The target is the UPF0292 protein Arcpr_1116 from Archaeoglobales: MINYGDFIKALEELIERARDGAVVLVEGRRDVKALRELGVEGKILPISNIPRAKLIELVEGDVIILTDWDEKGERLKREIFEKLLSNGVVADVSIRRKIFSAVNVTEVEDLAKLVFKLHTHPRPL

The starting nanobody, numbered sequentially like the target: QVQLVESGGGLVQPGRSLRLSCAASGYRSDNVPAAWYRQAPGKQRELVASISATGTTEYADSVKGRFTISRDNGKNTVYLQMNSLKPEDTAVYYCNVLLSDYWGQGTQVTVSS

Structure prediction before any mutation:
């Protein structure tokens, strides 16, 4: 079951945080593309394309980890969260939970497709 | 609160054109996904056209080649250019942004001889 209200609130929070300078960390380039389709601006970095040491140099301040809602994505989230914490940055992992708790897809790259498919279903006024 | 105001509808003859506008206010993001829907009497609301934040568009098969969705750069205004109108296009047209729960009153399009 999809909670439309919660999903849209979480997306709006992500969009606003990114516009206000938060760095969004995703797994790969397809995830970057999906978030751009949704209107997420600012700095979105694909983790799989950036060495860990360089990643730490590229992020300071407000950081949001948005990896896939699966075993691999959870391990990657924990790894990056702990690495950033040891370097004095507390990344946000709550937006990831809010998004994936509200929907039935597990991959970030599928979020844009979900939004467009939801446009095709009747919704009450 | 988000408010959506559709305009540009009217009564037109088959084969003519109309341009619909959707002004969204109270929304803090300028470039988010948006869509036009329509609802004919006795039918469910159906998707007509959608546009992503980066300008990627999709269309219902029944309107492909005749309708064009677009937006102003950096503004919360979405357009639907409707060419070669047919009686089957008669409906109330609604816009929506980022799947919001807010809907305007829509704008009536009537295509009749």
């Amino acid at each position: 079951m999809i909670n439309y209200g919660d999903f849209i609130k979480a997306l709006e929070e992500l969009i606003e945080r990114a516009r206000d300078g938060a760095v969004v960390l995703v797994e790969g380039r397809r995830d970057v593309k999906a978030l751009r389709e949704l209107g997420v601006e600012g700095k979105i970095l694909p983790i799989s394309n950036i060495p860990r040491a360089k990643l730490i140099e590229l992020v300071e301040g407000d950081v949001i980890i948005l990896t896939d809602w699966d075993e691999k994505g959870e391990r990657l989230k924990r790894e990056i969260f702990e690495k950033l914490l040891s370097n004095g940055v507390v990344a946000d992992v709550s937006i990831r939970r809010k998004i994936f708790s509200a929907v039935n897809v597990t991959e970030v790259e599928d979020l844009a497709k979900l939004v467009f498919k939801l446009h095709t279903h009747p919704r009450p006024l | 609160q988000v408010q959506l105001v559709e305009s540009g509808g009217g009564l037109v003859q088959p084969g003519r054109s109309l341009r619909l506008s959707c002004a969204a206010s109270g929304y803090r993001s300028d470039n988010v996904p948006a869509a036009w829907y329509r609802q004919a009497p006795g039918k469910q609301r159906e998707l007509v056209a959608s546009i992503s934040a980066t300008g990627t568009t999709e269309y219902a098969d029944s309107v492909k080649g005749r309708f064009t969705i677009s937006r102003d750069n950096g503004k919360n205004t979405v357009y639907l250019q409707m060419n070669s109108l047919k009686p089957e296009d008669t409906a109330v047209y609604y816009c929506n942004v980022l799947l919001s729960d807010y809907w305007g009153q829509g704008t009536q399009v009537t295509v009749s001889s």

All structures and binding effects described here come from computational predictions of the complex, not from measurements.

The first mutant, Ser29→Tyr + Asn31→Tyr in the nanobody's CDR1, had lower predicted affinity than the starting design. Ser29 had hydrogen-bonded to the target's Arg19, whereas Tyr29 found no lasting partner. Tyr31 only grazed target Gly39 and Glu41, so the two large rings apparently offered little in return for the lost bond.

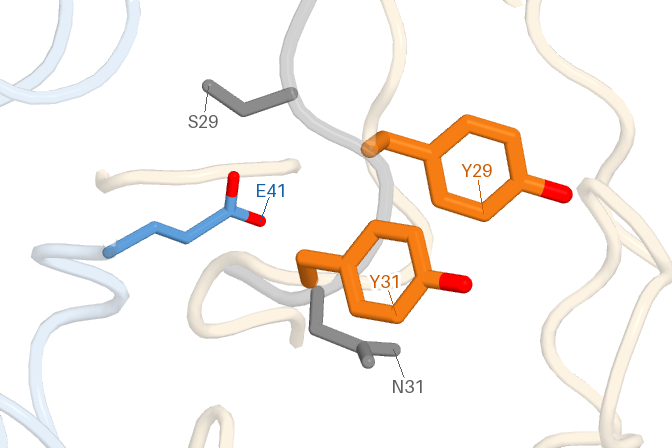
Ser29→Tyr + Asn31→Tyr near target Glu41, with the old binder overlaid on the new pose, old side chains in gray, new ones in orange and target residues in blue. The close-ups each come from a single predicted structure, whose polar contacts are dashed; a bond that most other predictions lack is treated as absent in the text.

Leu98→Val, in CDR3, was predicted to impair binding severely. The leucine had rested against the target's Ile8, and with valine the complex could not be modelled reliably. A shorter side chain may fail to reach this hydrophobic patch.

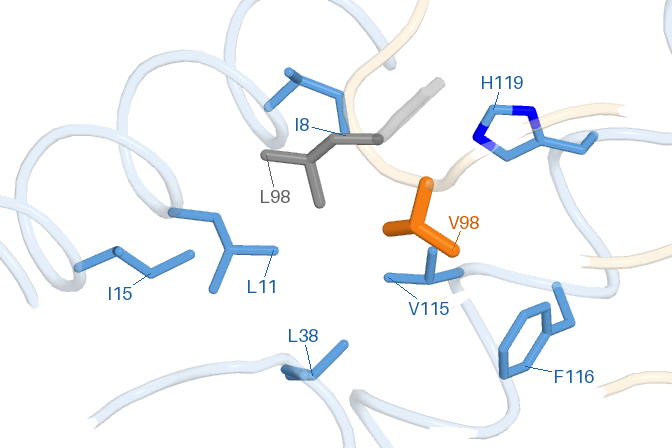
Leu98→Val with target residues including Ile8, Leu11 and Ile15.

For Ser50→Ile + Leu98→Val, the predicted effect was negative. Ser50, in CDR2, had only brushed the target's Phe116. The drop was smaller than with Val98 alone, but the binding mode was again uncertain, leaving no dependable contacts by which to judge the isoleucine.

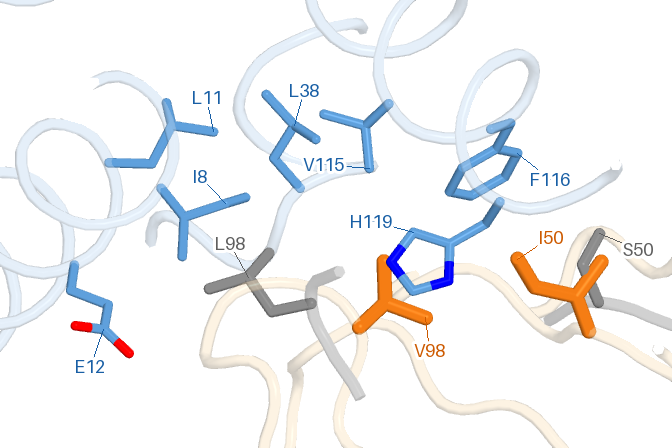
Ser50→Ile + Leu98→Val with target residues including Ile8, Phe116 and His119.

Ala53→Ser, also in CDR2, brought a large predicted loss. Ala53 had lain against the target's Glu37, with a hydrogen bond joining their backbones. The mutant had no reliable placement, so one can only suggest that a hydroxyl fits poorly where the chains run so close.

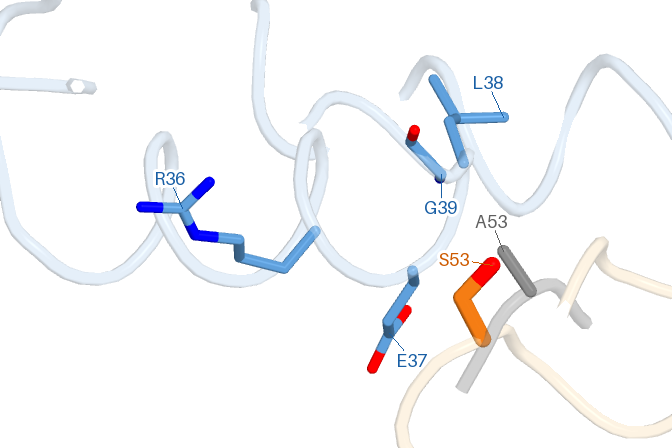
Ala53→Ser beside target Arg36, Glu37, Leu38 and Gly39.

Next door, Thr54→Ala was predicted to improve binding, and this mutant became the parent sequence. Threonine had touched the target's Arg36 and Glu37, while alanine kept only Glu37, and the binder's Leu98 picked up a contact with target Glu12. The threonine had made no hydrogen bond to the target, so its hydroxyl may have been a burden.

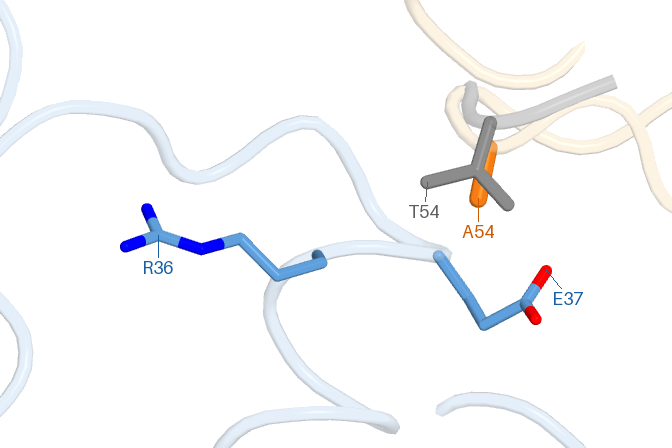
Thr54→Ala beside target Arg36 and Glu37.

Asp30→Arg + Ala54→Val gave a predicted gain, and both mutations were carried forward. Val54 restored the contact with target Arg36, offering threonine's shape without its hydroxyl. In CDR1, Asp30 had lacked a stable partner, and Arg30 just reached target Arg19. The binder's Arg28 and Leu98 meanwhile lost contact with target Glu16 and Glu12, respectively. Neither mutation can be credited alone.

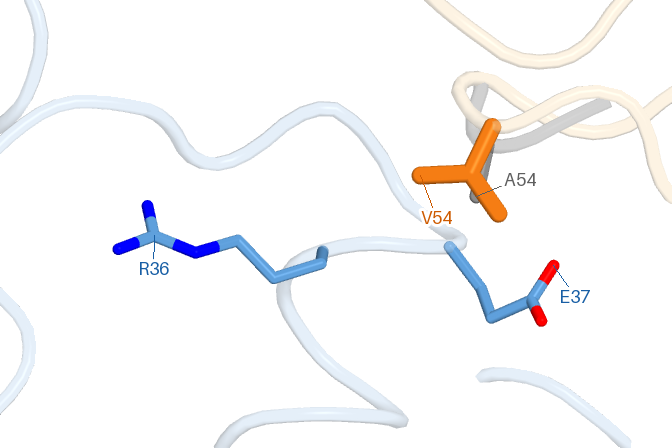
Ala54→Val beside target Arg36 and Glu37.

With Leu99→Met in CDR3, predicted affinity was lower. Leu99 had nestled among the target's Ile8, Val115, Leu118 and His119, and its backbone had hydrogen-bonded to target Arg123. Methionine kept the aliphatic neighbours but lost His119 and the hydrogen bond, suggesting that branched leucine fills this site better than a flexible, linear chain.

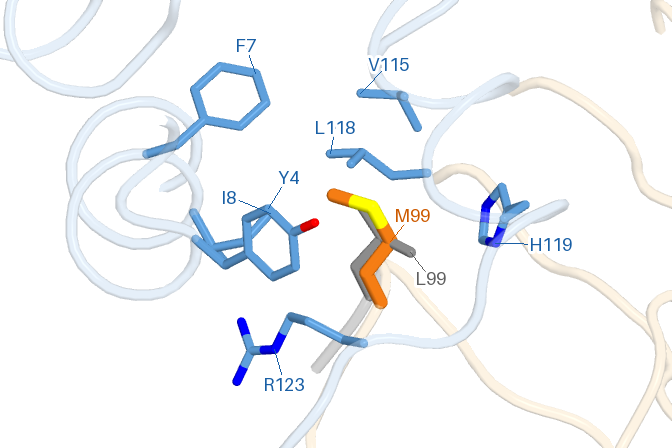
Leu99→Met among target residues including Ile8, Val115, Leu118, His119 and Arg123.

The CDR1 mutation Val32→Asp was predicted to be highly damaging. Valine had lightly touched the target's Ile15 and Leu38, and aspartate held on to neither. The nanobody shifted, and its framework Tyr37 traded hydrogen bonds with target His119 for one to the backbone of target Phe116. Placing a charge beside hydrophobic side chains probably cost much more than valine's light contacts would suggest.

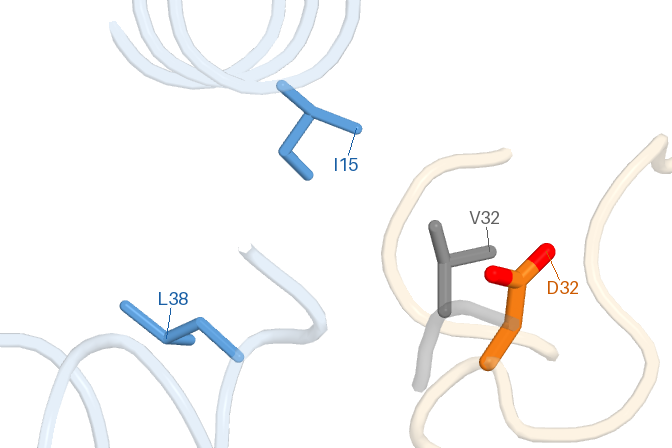
Val32→Asp with target Ile15 and Leu38.

Ser29→Pro was predicted to be advantageous and joined the parent sequence. It exchanged serine's hydrogen bond to target Arg19 for packing against target Glu12 and Glu16. The binder's Tyr27, Arg30 and Ser50 also settled against target Glu12, Arg19 and His119, respectively. Proline restricts the backbone, and may have held CDR1 in a shape that suits this helix.

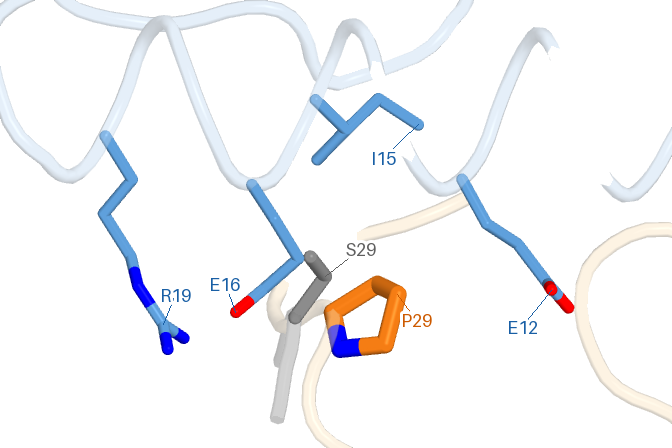
Ser29→Pro with target Glu12, Ile15, Glu16 and Arg19.

The predicted effect of Tyr27→Trp + Leu98→Phe was strongly negative. Leu98, by then resting on target Leu11, gave way to a ring that touched target Ile8, Leu11, Glu12 and Ile15. However, Trp27 lost tyrosine's hydrogen bond and packing with target Glu12, and Pro29 came away from the same helix. Broader CDR3 contact and a new salt bridge from Arg30 to target Glu16 apparently could not compensate, though either mutation could be responsible.

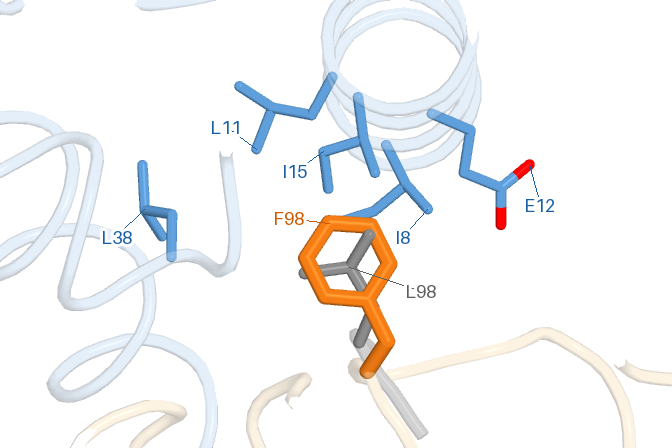
Leu98→Phe with target Ile8, Leu11, Glu12, Ile15 and Leu38.

Leu98→Tyr on its own made predicted affinity much lower. In place of leucine's fit against target Leu11, there was no trustworthy model of the complex. Together with the valine result, this suggests a site that is particular about size and shape.

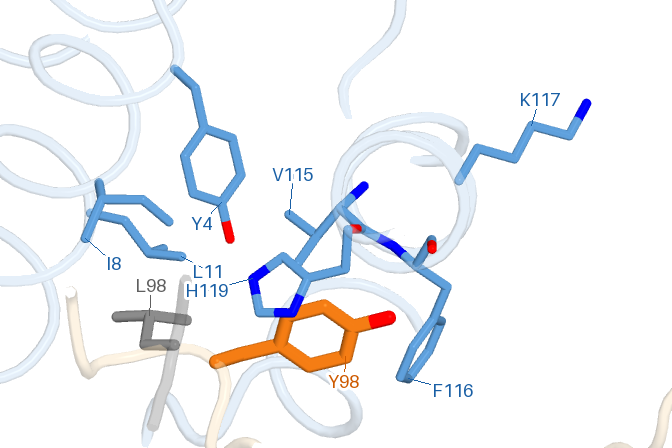
Leu98→Tyr with target residues including Ile8, Leu11, Val115 and Phe116.

Arg30→Leu was predicted to impair binding. Arg30 had lain against the target's Arg19 despite their like charges, an arrangement arginines can adopt by stacking. Leucine made no persistent contact, and the binder's Tyr27 and Pro29 both lost target Glu12. The long arginine may therefore help to seat the whole loop.

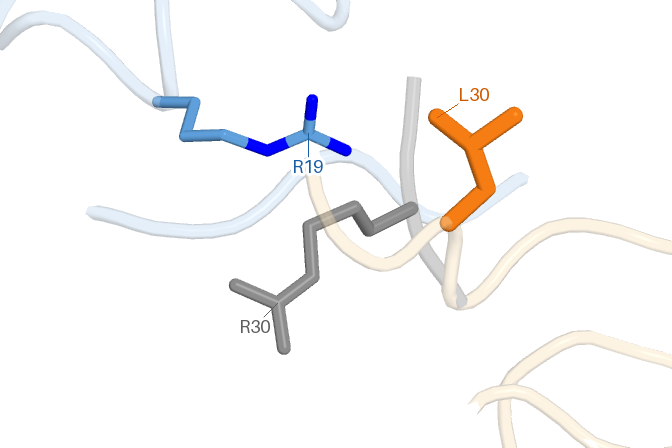
Arg30→Leu with target Arg19.

In CDR2, Ser52→Thr produced a predicted loss. Threonine still touched the target's Glu37 and Phe116 but lacked serine's hydrogen bond to Glu37. The binder's Thr56 also lost its bond to that glutamate, and Ser50 left target His119. The extra methyl group plausibly disturbed a tight polar arrangement.

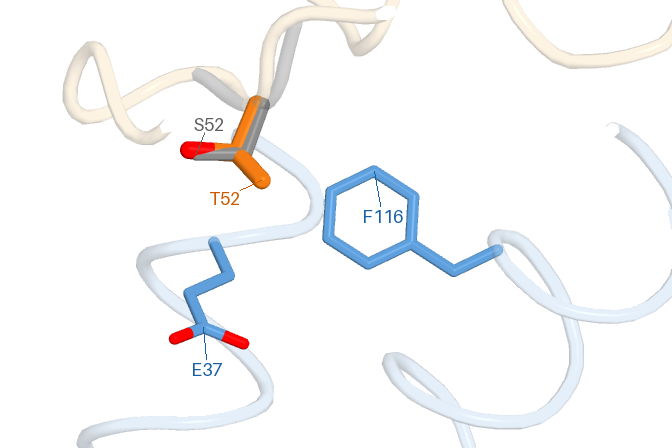
Ser52→Thr with target Glu37 and Phe116.

With Ser50→Leu, predicted affinity was higher, and the mutant became the parent sequence. Both residues contacted the target's Phe116 and His119, so new partners do not explain the gain. A larger nonpolar side chain probably covers those rings more fully.

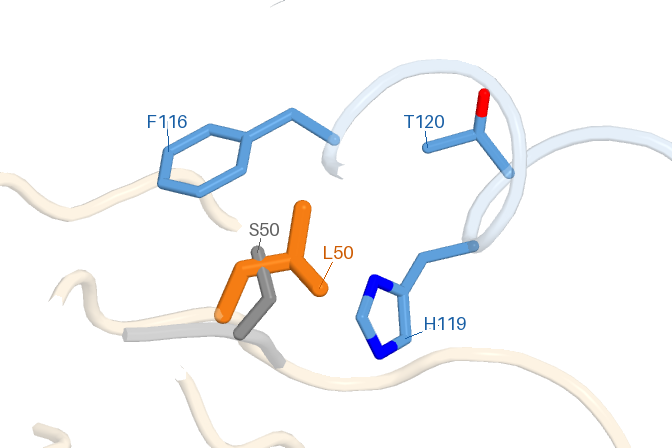
Ser50→Leu with target Phe116, His119 and Thr120.

Back in CDR1, Arg28→Asn caused a steep predicted loss. Arg28 had been lying along the target's Glu16 and forming a salt bridge with it. Short, neutral asparagine only skimmed target Glu16 and Arg19, and the binder's Pro29 lost target Glu12. Both charge and reach seem to matter here.

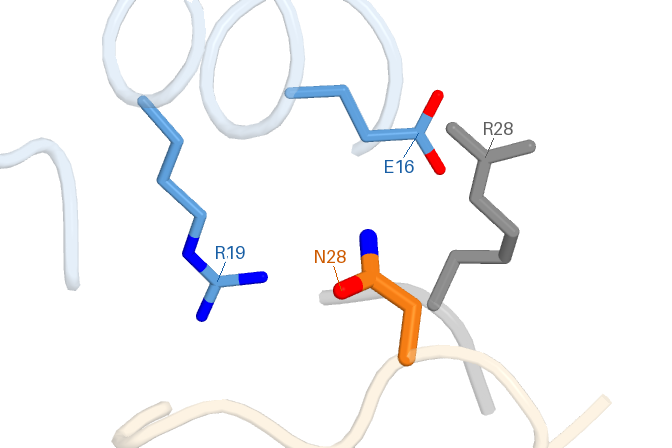
Arg28→Asn with target Glu16 and Arg19.

Pro29→Ser, a return to the original residue, was predicted to be damaging. Proline's packing against target Glu12 and Glu16 disappeared, and serine did not recover its former bond to target Arg19. The binder's Tyr27 and Arg30 also lost packing, supporting the idea that proline organizes its neighbours.

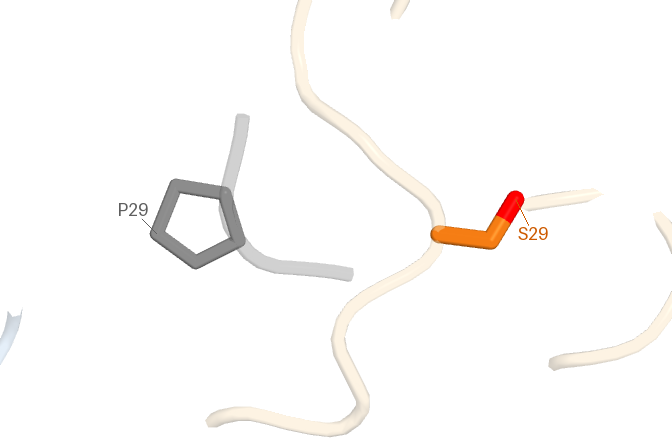
Pro29→Ser, with the old binder overlaid on the new pose and no target residue near enough to be drawn.

The best design overall carried Ser29→Pro + Asp30→Arg + Ser50→Leu + Thr54→Val. Its interface was modelled with confidence, and its predicted binding was far better than that of the starting nanobody.

Its sequence was: QVQLVESGGGLVQPGRSLRLSCAASGYRPRNVPAAWYRQAPGKQRELVALISAVGTTEYADSVKGRFTISRDNGKNTVYLQMNSLKPEDTAVYYCNVLLSDYWGQGTQVTVSS

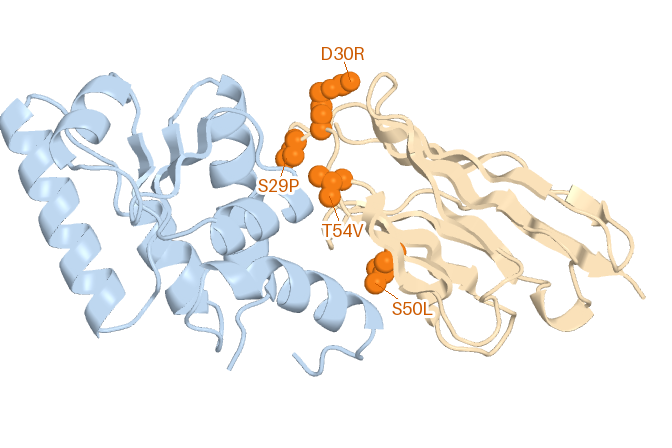
The final complex, with the target in pale blue, the binder in pale orange and the side chains that differ from the start as orange spheres.

Along the target helix bearing Glu12, Glu16 and Arg19, the predictions favor a CDR1 with Tyr27 to hydrogen-bond to Glu12, Arg28 to pair with Glu16, a rigid Pro29 and a long Arg30 against Arg19. Beside these, the binder's nonpolar Val32 and Pro33 cover target Ile15 and Leu38. Around target Glu37, they favor a compact CDR2: Ser52 and Thr56 as hydrogen-bond partners, Ala53 for a close backbone approach, and a small nonpolar residue at position 54.

On the target's hydrophobic face, the predictions favor leucines: the binder's Leu50 against Phe116 and His119, Leu99 among Ile8, Val115, Leu118 and His119, and Leu98 beside it. The nanobody's Ala35, Tyr37 and Leu47 complete the surroundings of target His119, although they were never varied. The changes to avoid, by these predictions, are a negative charge at binder position 32, extra bulk at 52 or a hydroxyl at 53, shorter neutral replacements for the arginines at 28 and 30, and swapping either CDR3 leucine for a differently shaped side chain.